Interviewer: The target is a nuclear transport factor 2 family protein from Mucilaginibacter.

Target sequence: MAEKLEFNCTQDDLQNLIKGNTLIADFLNDLFTEPAKYAQMCTALQSYHRNDGGSPEVHSFTIENTAFDANAMLGRFRCRFKVMYHYTCSDVHNTAGDTIDWTFKITHQTLQLTGEEVLERDGDEF

Starting nanobody, numbered sequentially along the chain: DVQLQESGGGLVQAGGSLRLSCAASGSILSFGMAGWWRQAPGKEREFVARIIGGTDIRLADSVKGRFTISIDSAENTLALQMNRLKPEDTAVYYCFAFHRRTYWGQGTQVTVSS

The two are predicted to dock like this:
Amino acid sequence: MAEKLEFNCTQDDLQNLIKGNTLIADFLNDLFTEPAKYAQMCTALQSYHRNDGGSPEVHSFTIENTAFDANAMLGRFRCRFKVMYHYTCSDVHNTAGDTIDWTFKITHQTLQLTGEEVLERDGDEF
Amino acid sequence: DVQLQESGGGLVQAGGSLRLSCAASGSILSFGMAGWWRQAPGKEREFVARIIGGTDIRLADSVKGRFTISIDSAENTLALQMNRLKPEDTAVYYCFAFHRRTYWGQGTQVTVSS
Repeated sequence: MAEKLEFNCTQDDLQNLIKGNTLIADFLNDLFTEPAKYAQMCTALQSYHRNDGGSPEVHSFTIENTAFDANAMLGRFRCRFKVMYHYTCSDVHNTAGDTIDWTFKITHQTLQLTGEEVLERDGDEF
Repeated sequence: DVQLQESGGGLVQAGGSLRLSCAASGSILSFGMAGWWRQAPGKEREFVARIIGGTDIRLADSVKGRFTISIDSAENTLALQMNRLKPEDTAVYYCFAFHRRTYWGQGTQVTVSS
């Protein structure tokens, strides 16, 4: 299953990206300064771990490996994050690192993001 | 439930400094994203600074080299050190923190006179 997200951006931000006045890494990091968008991404990343048990939570991520093709209006980036698991009533004691690669398409002023498809572990091998 | 409370705003001359603090009622500042936005009268909210996981810092271009953001984990406070203040820095400054959900402070007024 692949997660999908959709965000709006301003025409000015988009033009600066297309013209090369803003690097794609800065464009994406600036997009995620909005707490609501940051929260939506954390929720999407968390969903990749829904079958892990232990009430997995994602509270933060960083962006790396960015690329953008202004002719195609397509790009990619990697989210790097930690999953925090809660197994006791007192505190969080386990974390695991993960990455999810994202591709995106810009249509008008809308970023349409698709997270990589990750195979479900119970269906493949024993 | 978590609450955020700002302090340290006030009136200052251009070229001066202020330090804003944001106290959290729960231990949320070091795990997710925390930071500051500001809003001048009649303008849209403007991003100022954020820190992720207590270590990954991003500043708006308009404040780079003048403002510093930090977390004091022992005091559970987020700070914004503002140096070389300009009249265009005049705004209400809001702290925020994301951990499971987004929390906002009530805002503190910063006024920079010329």

Designer: All structures and binding effects discussed here are computed predictions, and none is an experimental measurement.

Interviewer: What happens with F31N, in the binder's CDR1?

Designer: The prediction puts it level with the starting design, which remains the running best. F31 lies against the target's M84 and hydrogen-bonds through its backbone to S60, whereas asparagine only grazes the target's H59 and S60. The binder's H99 also loses its hydrogen bond to H59. These contacts appear to be dispensable.

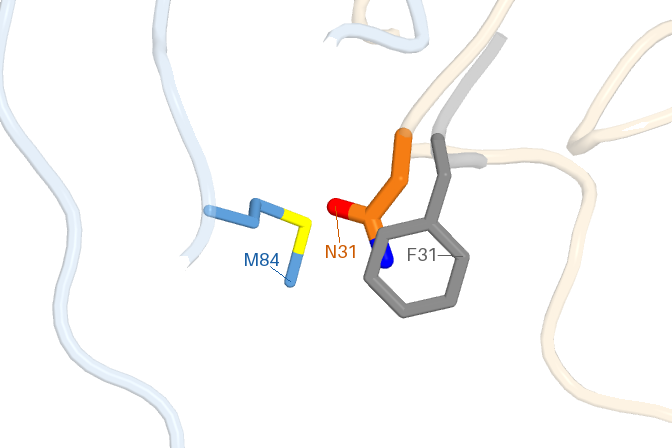
F31N is shown near the target's M84, with the old side chain gray, the new one orange and target residues blue. Each close-up shows one of several predicted models, with close polar atoms joined by dashes; some don't hold up in repeat predictions, and the text doesn't count them.

Interviewer: And R100G, in CDR3?

Designer: It comes out ahead in the prediction and becomes the running best. Arginine forms a salt bridge with the target's E57 and leans on H59. Glycine gives those up and makes a backbone hydrogen bond to H59, while the binder's H99 loses its own bond to that residue. Glycine's small size and backbone freedom may let the loop settle closer.

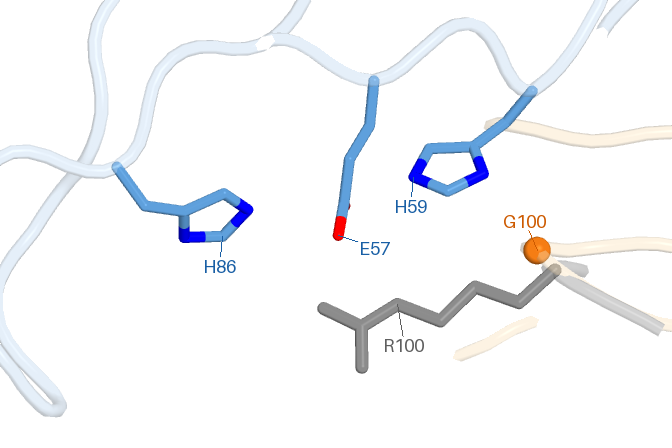
R100G is shown with the target's E57, H59 and H86.

Interviewer: What about H99F, next door?

Designer: This candidate falls behind in the prediction. Histidine rests against the target's H59, and phenylalanine keeps that contact while also reaching M84. An aromatic ring beside methionine is usually agreeable chemistry, so the contacts don't explain the result.

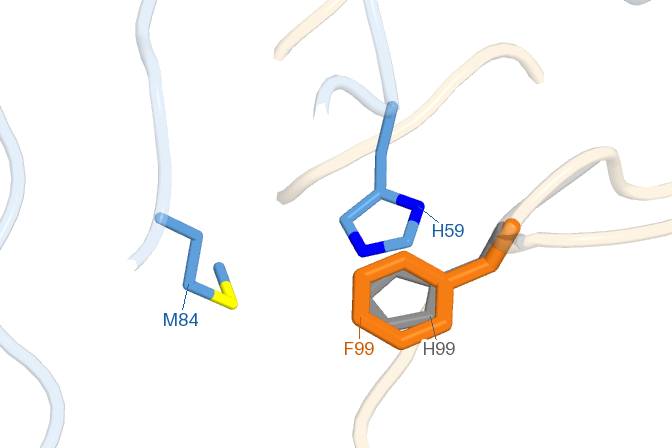
H99F is shown with the target's H59 and M84.

Interviewer: How does R58K+F98L+G100K fare?

Designer: It comes out behind in the prediction. In CDR2, R58 pairs with the target's D26 and D30 and touches N29; lysine keeps the D30 salt bridge and touches T33. In CDR3, F98 covers the target's Y38, A39, C42 and H59, but leucine reaches only Y38 and A39. K100 trades the backbone bond to H59 for a salt bridge with E57. Elsewhere, the binder's M33 gains contact with the target's P35, and its D56 leaves the target's T62. Any of these changes could be responsible.

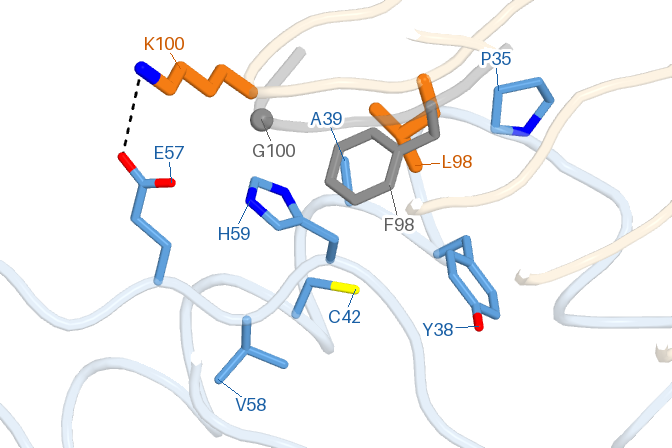
The F98L and G100K changes are shown with target residues including Y38, A39, C42, E57 and H59.

Interviewer: What does F31Y do?

Designer: The predicted result is a tie, so the running best keeps phenylalanine. Tyrosine preserves both the backbone bond to the target's S60 and the contact with M84. A salt bridge from the binder's framework R45 to the target's E34 disappears without evident cost. Together with F31N, this suggests a tolerant position.

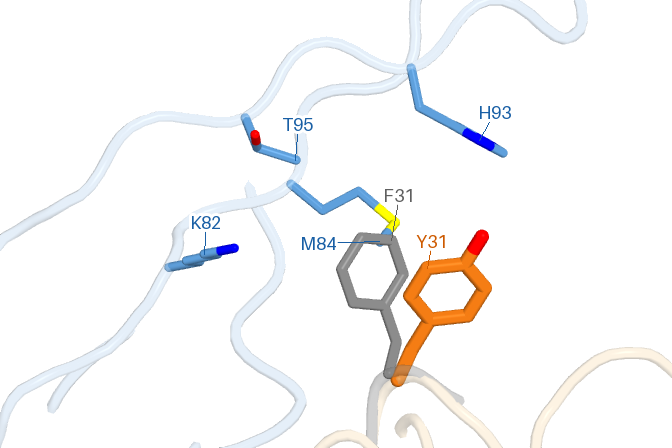
F31Y is shown with the target's K82, M84, H93 and T95.

Interviewer: And I52L, in CDR2?

Designer: Leucine comes out behind isoleucine in the prediction. Both touch the target's Y38, and the binder's M33 even picks up contact with P35. The contacts offer no clear reason, though moving the side chain's branch point may spoil the fit against the tyrosine.

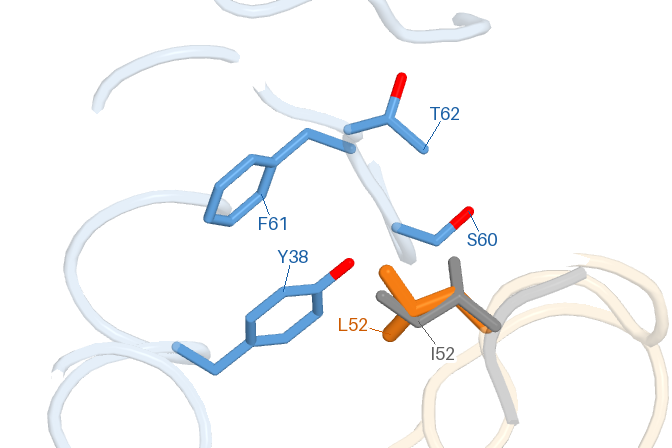
I52L is shown with the target's Y38, S60, F61 and T62.

Interviewer: What comes of F31Y+D56P+R58G?

Designer: It lands far behind in the prediction, with no reliable binding arrangement from which to read new contacts. In the running best, D56 touches the target's T62 and R58 pairs with D26 and D30. Glycine removes that positive charge, and proline restricts the CDR2 backbone. Since F31Y alone is neutral, suspicion falls on the CDR2 changes, but their effects can't be separated.

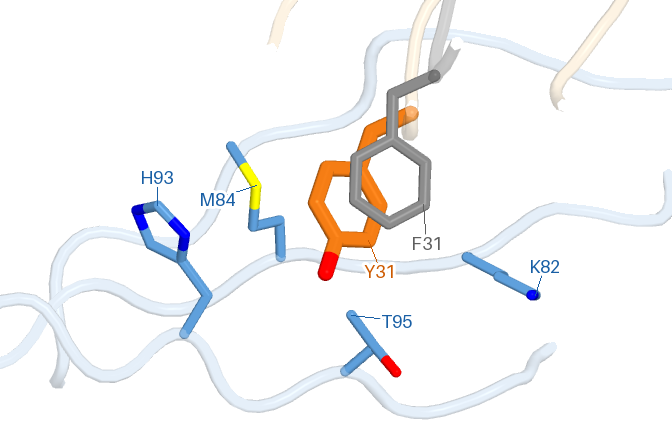
The F31Y change is shown with the target's K82, M84, H93 and T95.

Interviewer: How about G100L?

Designer: In the prediction, it comes out far behind the running best. Leucine lies against the target's E57 and H59 but lacks glycine's backbone bond to H59. The binder's H99 regains its hydrogen bond to H59, while F98 loses touch with that residue. A bulky, nonpolar group probably shifts the loop, and it offers the charged E57 no partner.

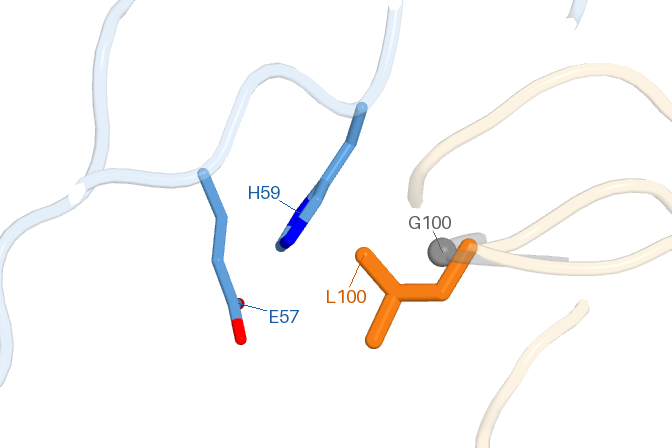
G100L is shown with the target's E57 and H59.

Interviewer: What is the outcome for I52V?

Designer: Valine trails in the prediction. It still meets the target's Y38, and the binder's R58 adds a hydrogen bond to the backbone of the target's D26. Valine branches like isoleucine but is a carbon smaller, while leucine has the same size and branches differently. I infer that this spot prefers both isoleucine's reach and its shape.

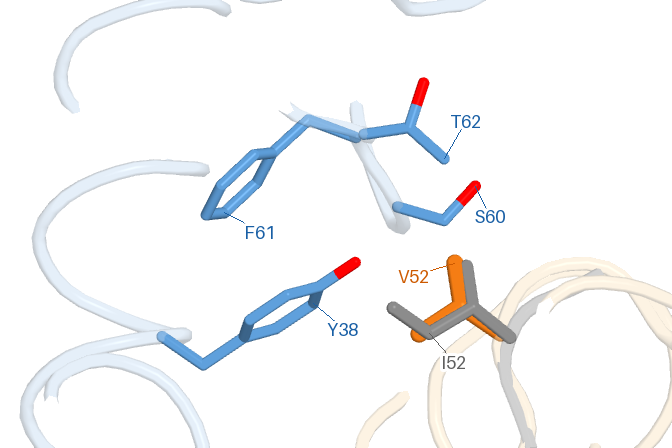
I52V is shown with the target's Y38, S60, F61 and T62.

Interviewer: And M33L, in CDR1?

Designer: That comes out behind in the prediction. Leucine touches the target's Y38 as methionine does, but the binder's T102 loses contact with the target's P35, and the bridge from its R45 to E34 goes. Methionine's flexible, unbranched chain may fit here without disturbing the neighboring contacts.

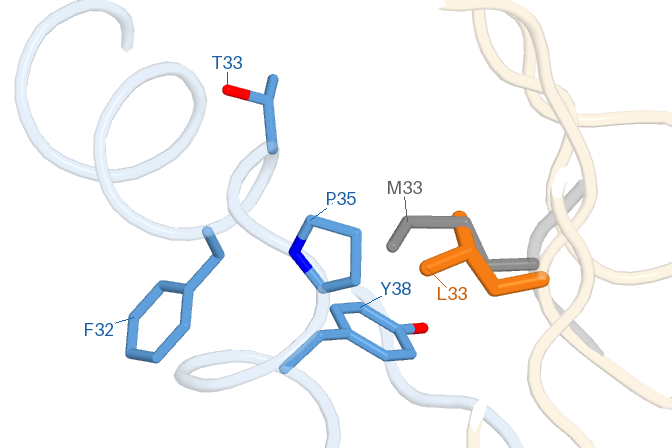
M33L is shown with the target's F32, T33, P35 and Y38.

Interviewer: What does T102W do in CDR3?

Designer: The prediction places it far behind. Threonine simply rests against the target's P35. Tryptophan touches P35 and Y38 and hydrogen-bonds to the P35 backbone, but the binder's F96 loses its contact with P35, and R45 loses E34. The large ring seems to win its contacts by displacing others.

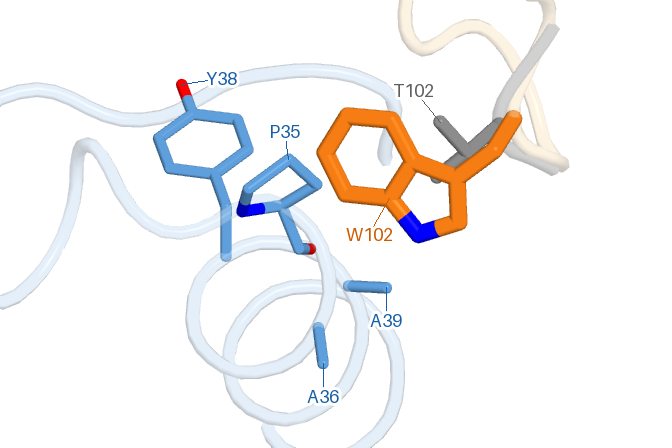
T102W is shown with the target's P35, A36, Y38 and A39.

Interviewer: How does G32L, in CDR1, compare?

Designer: It comes out a long way behind in the prediction. Glycine only brushes the target's H59 and S60. Leucine reaches M84, but the binder's F31 loses its backbone bond to S60. F31N loses that bond harmlessly, so the likelier problem is that the loop needs glycine's flexibility or lacks room for leucine.

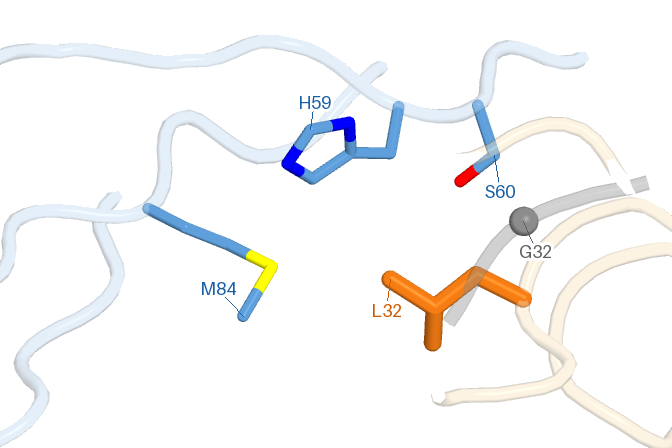
G32L is shown with the target's H59, S60 and M84.

Interviewer: And T102Y?

Designer: Tyrosine ends up far behind threonine in the prediction. It keeps the contact with the target's P35, and the binder's I52 gains one with T62. As with tryptophan, though, the binder's F96 comes away from P35 and its R45 from E34. The repeated pattern suggests that a large ring crowds the residues around this proline.

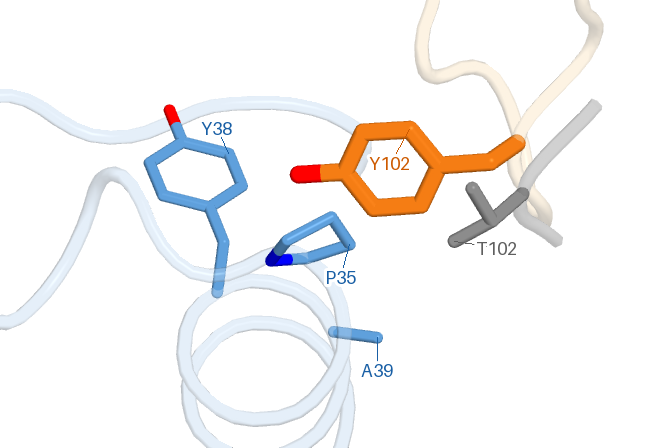
T102Y is shown with the target's P35, Y38 and A39.

Interviewer: What happens with G100Q?

Designer: Behind is where it comes out in the prediction, though by less than leucine. Glutamine hydrogen-bonds to the target's E57 and lies against H59, in place of glycine's backbone bond to H59. Polar side chains seem better tolerated than leucine beside E57, yet arginine and glutamine both trail glycine. That points to the backbone's approach as the more valuable feature.

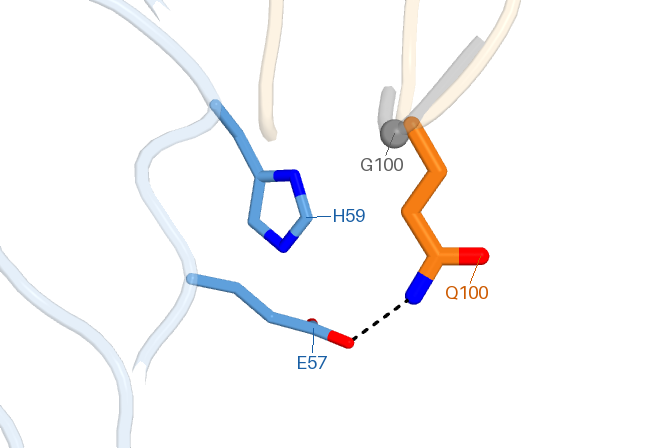
G100Q is shown with the target's E57 and H59.

Interviewer: What about F98Y, in CDR3?

Designer: This candidate comes out ahead in the prediction and becomes the running best, carrying R100G with it. Tyrosine covers the same target residues as phenylalanine: Y38, A39, C42 and H59. The ring still spans from helix to loop, and its hydroxyl may suit a partly exposed edge, but no new contact accounts for the gain.

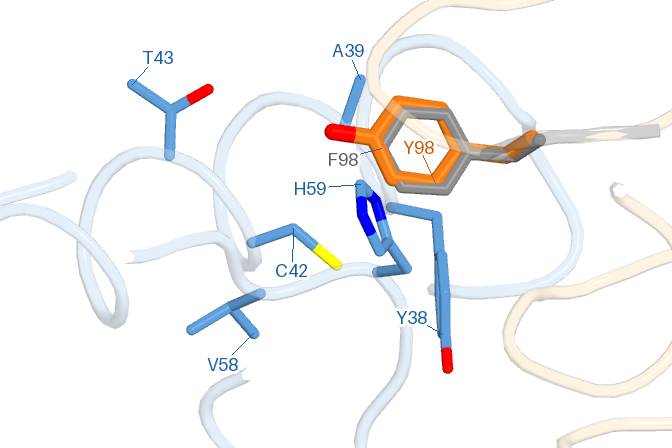
F98Y is shown with the target's Y38, A39, C42, T43, V58 and H59.

Interviewer: How does F31N+G53D+H99F fare?

Designer: The combination moves ahead in the prediction and takes over as the running best. In CDR2, G53 has no steady target contact, whereas aspartate hydrogen-bonds to the target's S60 and forms a salt bridge with K82. N31 gives up the backbone bond to S60 and only skims H59, S60 and K82. F99 keeps histidine's contact with H59 and adds M84.

On earlier designs, F31N alone is neutral and H99F alone falls behind. That makes the new charge pair a plausible contributor, but G53D is never tried alone, and the changes may depend on each other, so the gain belongs to the set.

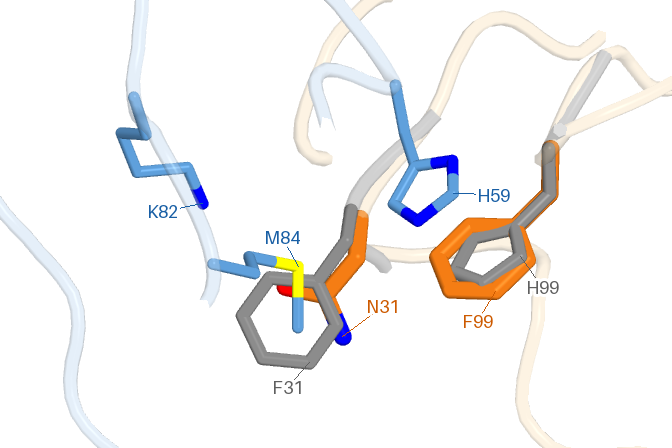
The F31N and H99F changes are shown with the target's H59, K82 and M84.

Interviewer: Which design is best overall?

Designer: The one carrying F31N+G53D+F98Y+H99F+R100G. It comes out far ahead of the starting design in the prediction, and its interface is modelled with confidence.

Final sequence: DVQLQESGGGLVQAGGSLRLSCAASGSILSNGMAGWWRQAPGKEREFVARIIDGTDIRLADSVKGRFTISIDSAENTLALQMNRLKPEDTAVYYCFAYFGRTYWGQGTQVTVSS

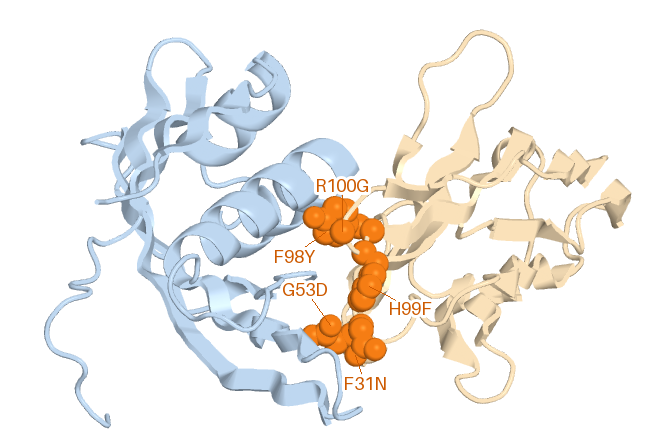
The whole final complex is shown with the target pale blue, the binder pale orange and the side chains that differ from the start as orange spheres.

Interviewer: What does this target want from a binder?

Designer: The predictions favor a close, largely nonpolar fit around the target's P35 and Y38. The binder's W37, F96, T102 and W104 gather around P35, with F47 against the target's nearby T33. Its M33, I52 and Y98 meet Y38. Methionine at 33, isoleucine at 52 and tyrosine at 98 each do better than the alternatives tried.

Around that core, the favored design pairs complementary charges: the binder's R58 with the target's D26 and D30, R45 with E34, and D53 with K82. At the target's H59, the predictions favor glycine at binder position 100, bonding through its backbone. Phenylalanine at 99 is supported only alongside N31 and D53, while position 31 accepts aromatic or small polar side chains.

They disfavor large rings at 102, leucine in place of the glycines at 32 and 100, and proline at 56 combined with glycine at 58. For predicted binding to this target, an added contact is often a poor trade when it disturbs the fit of its neighbors.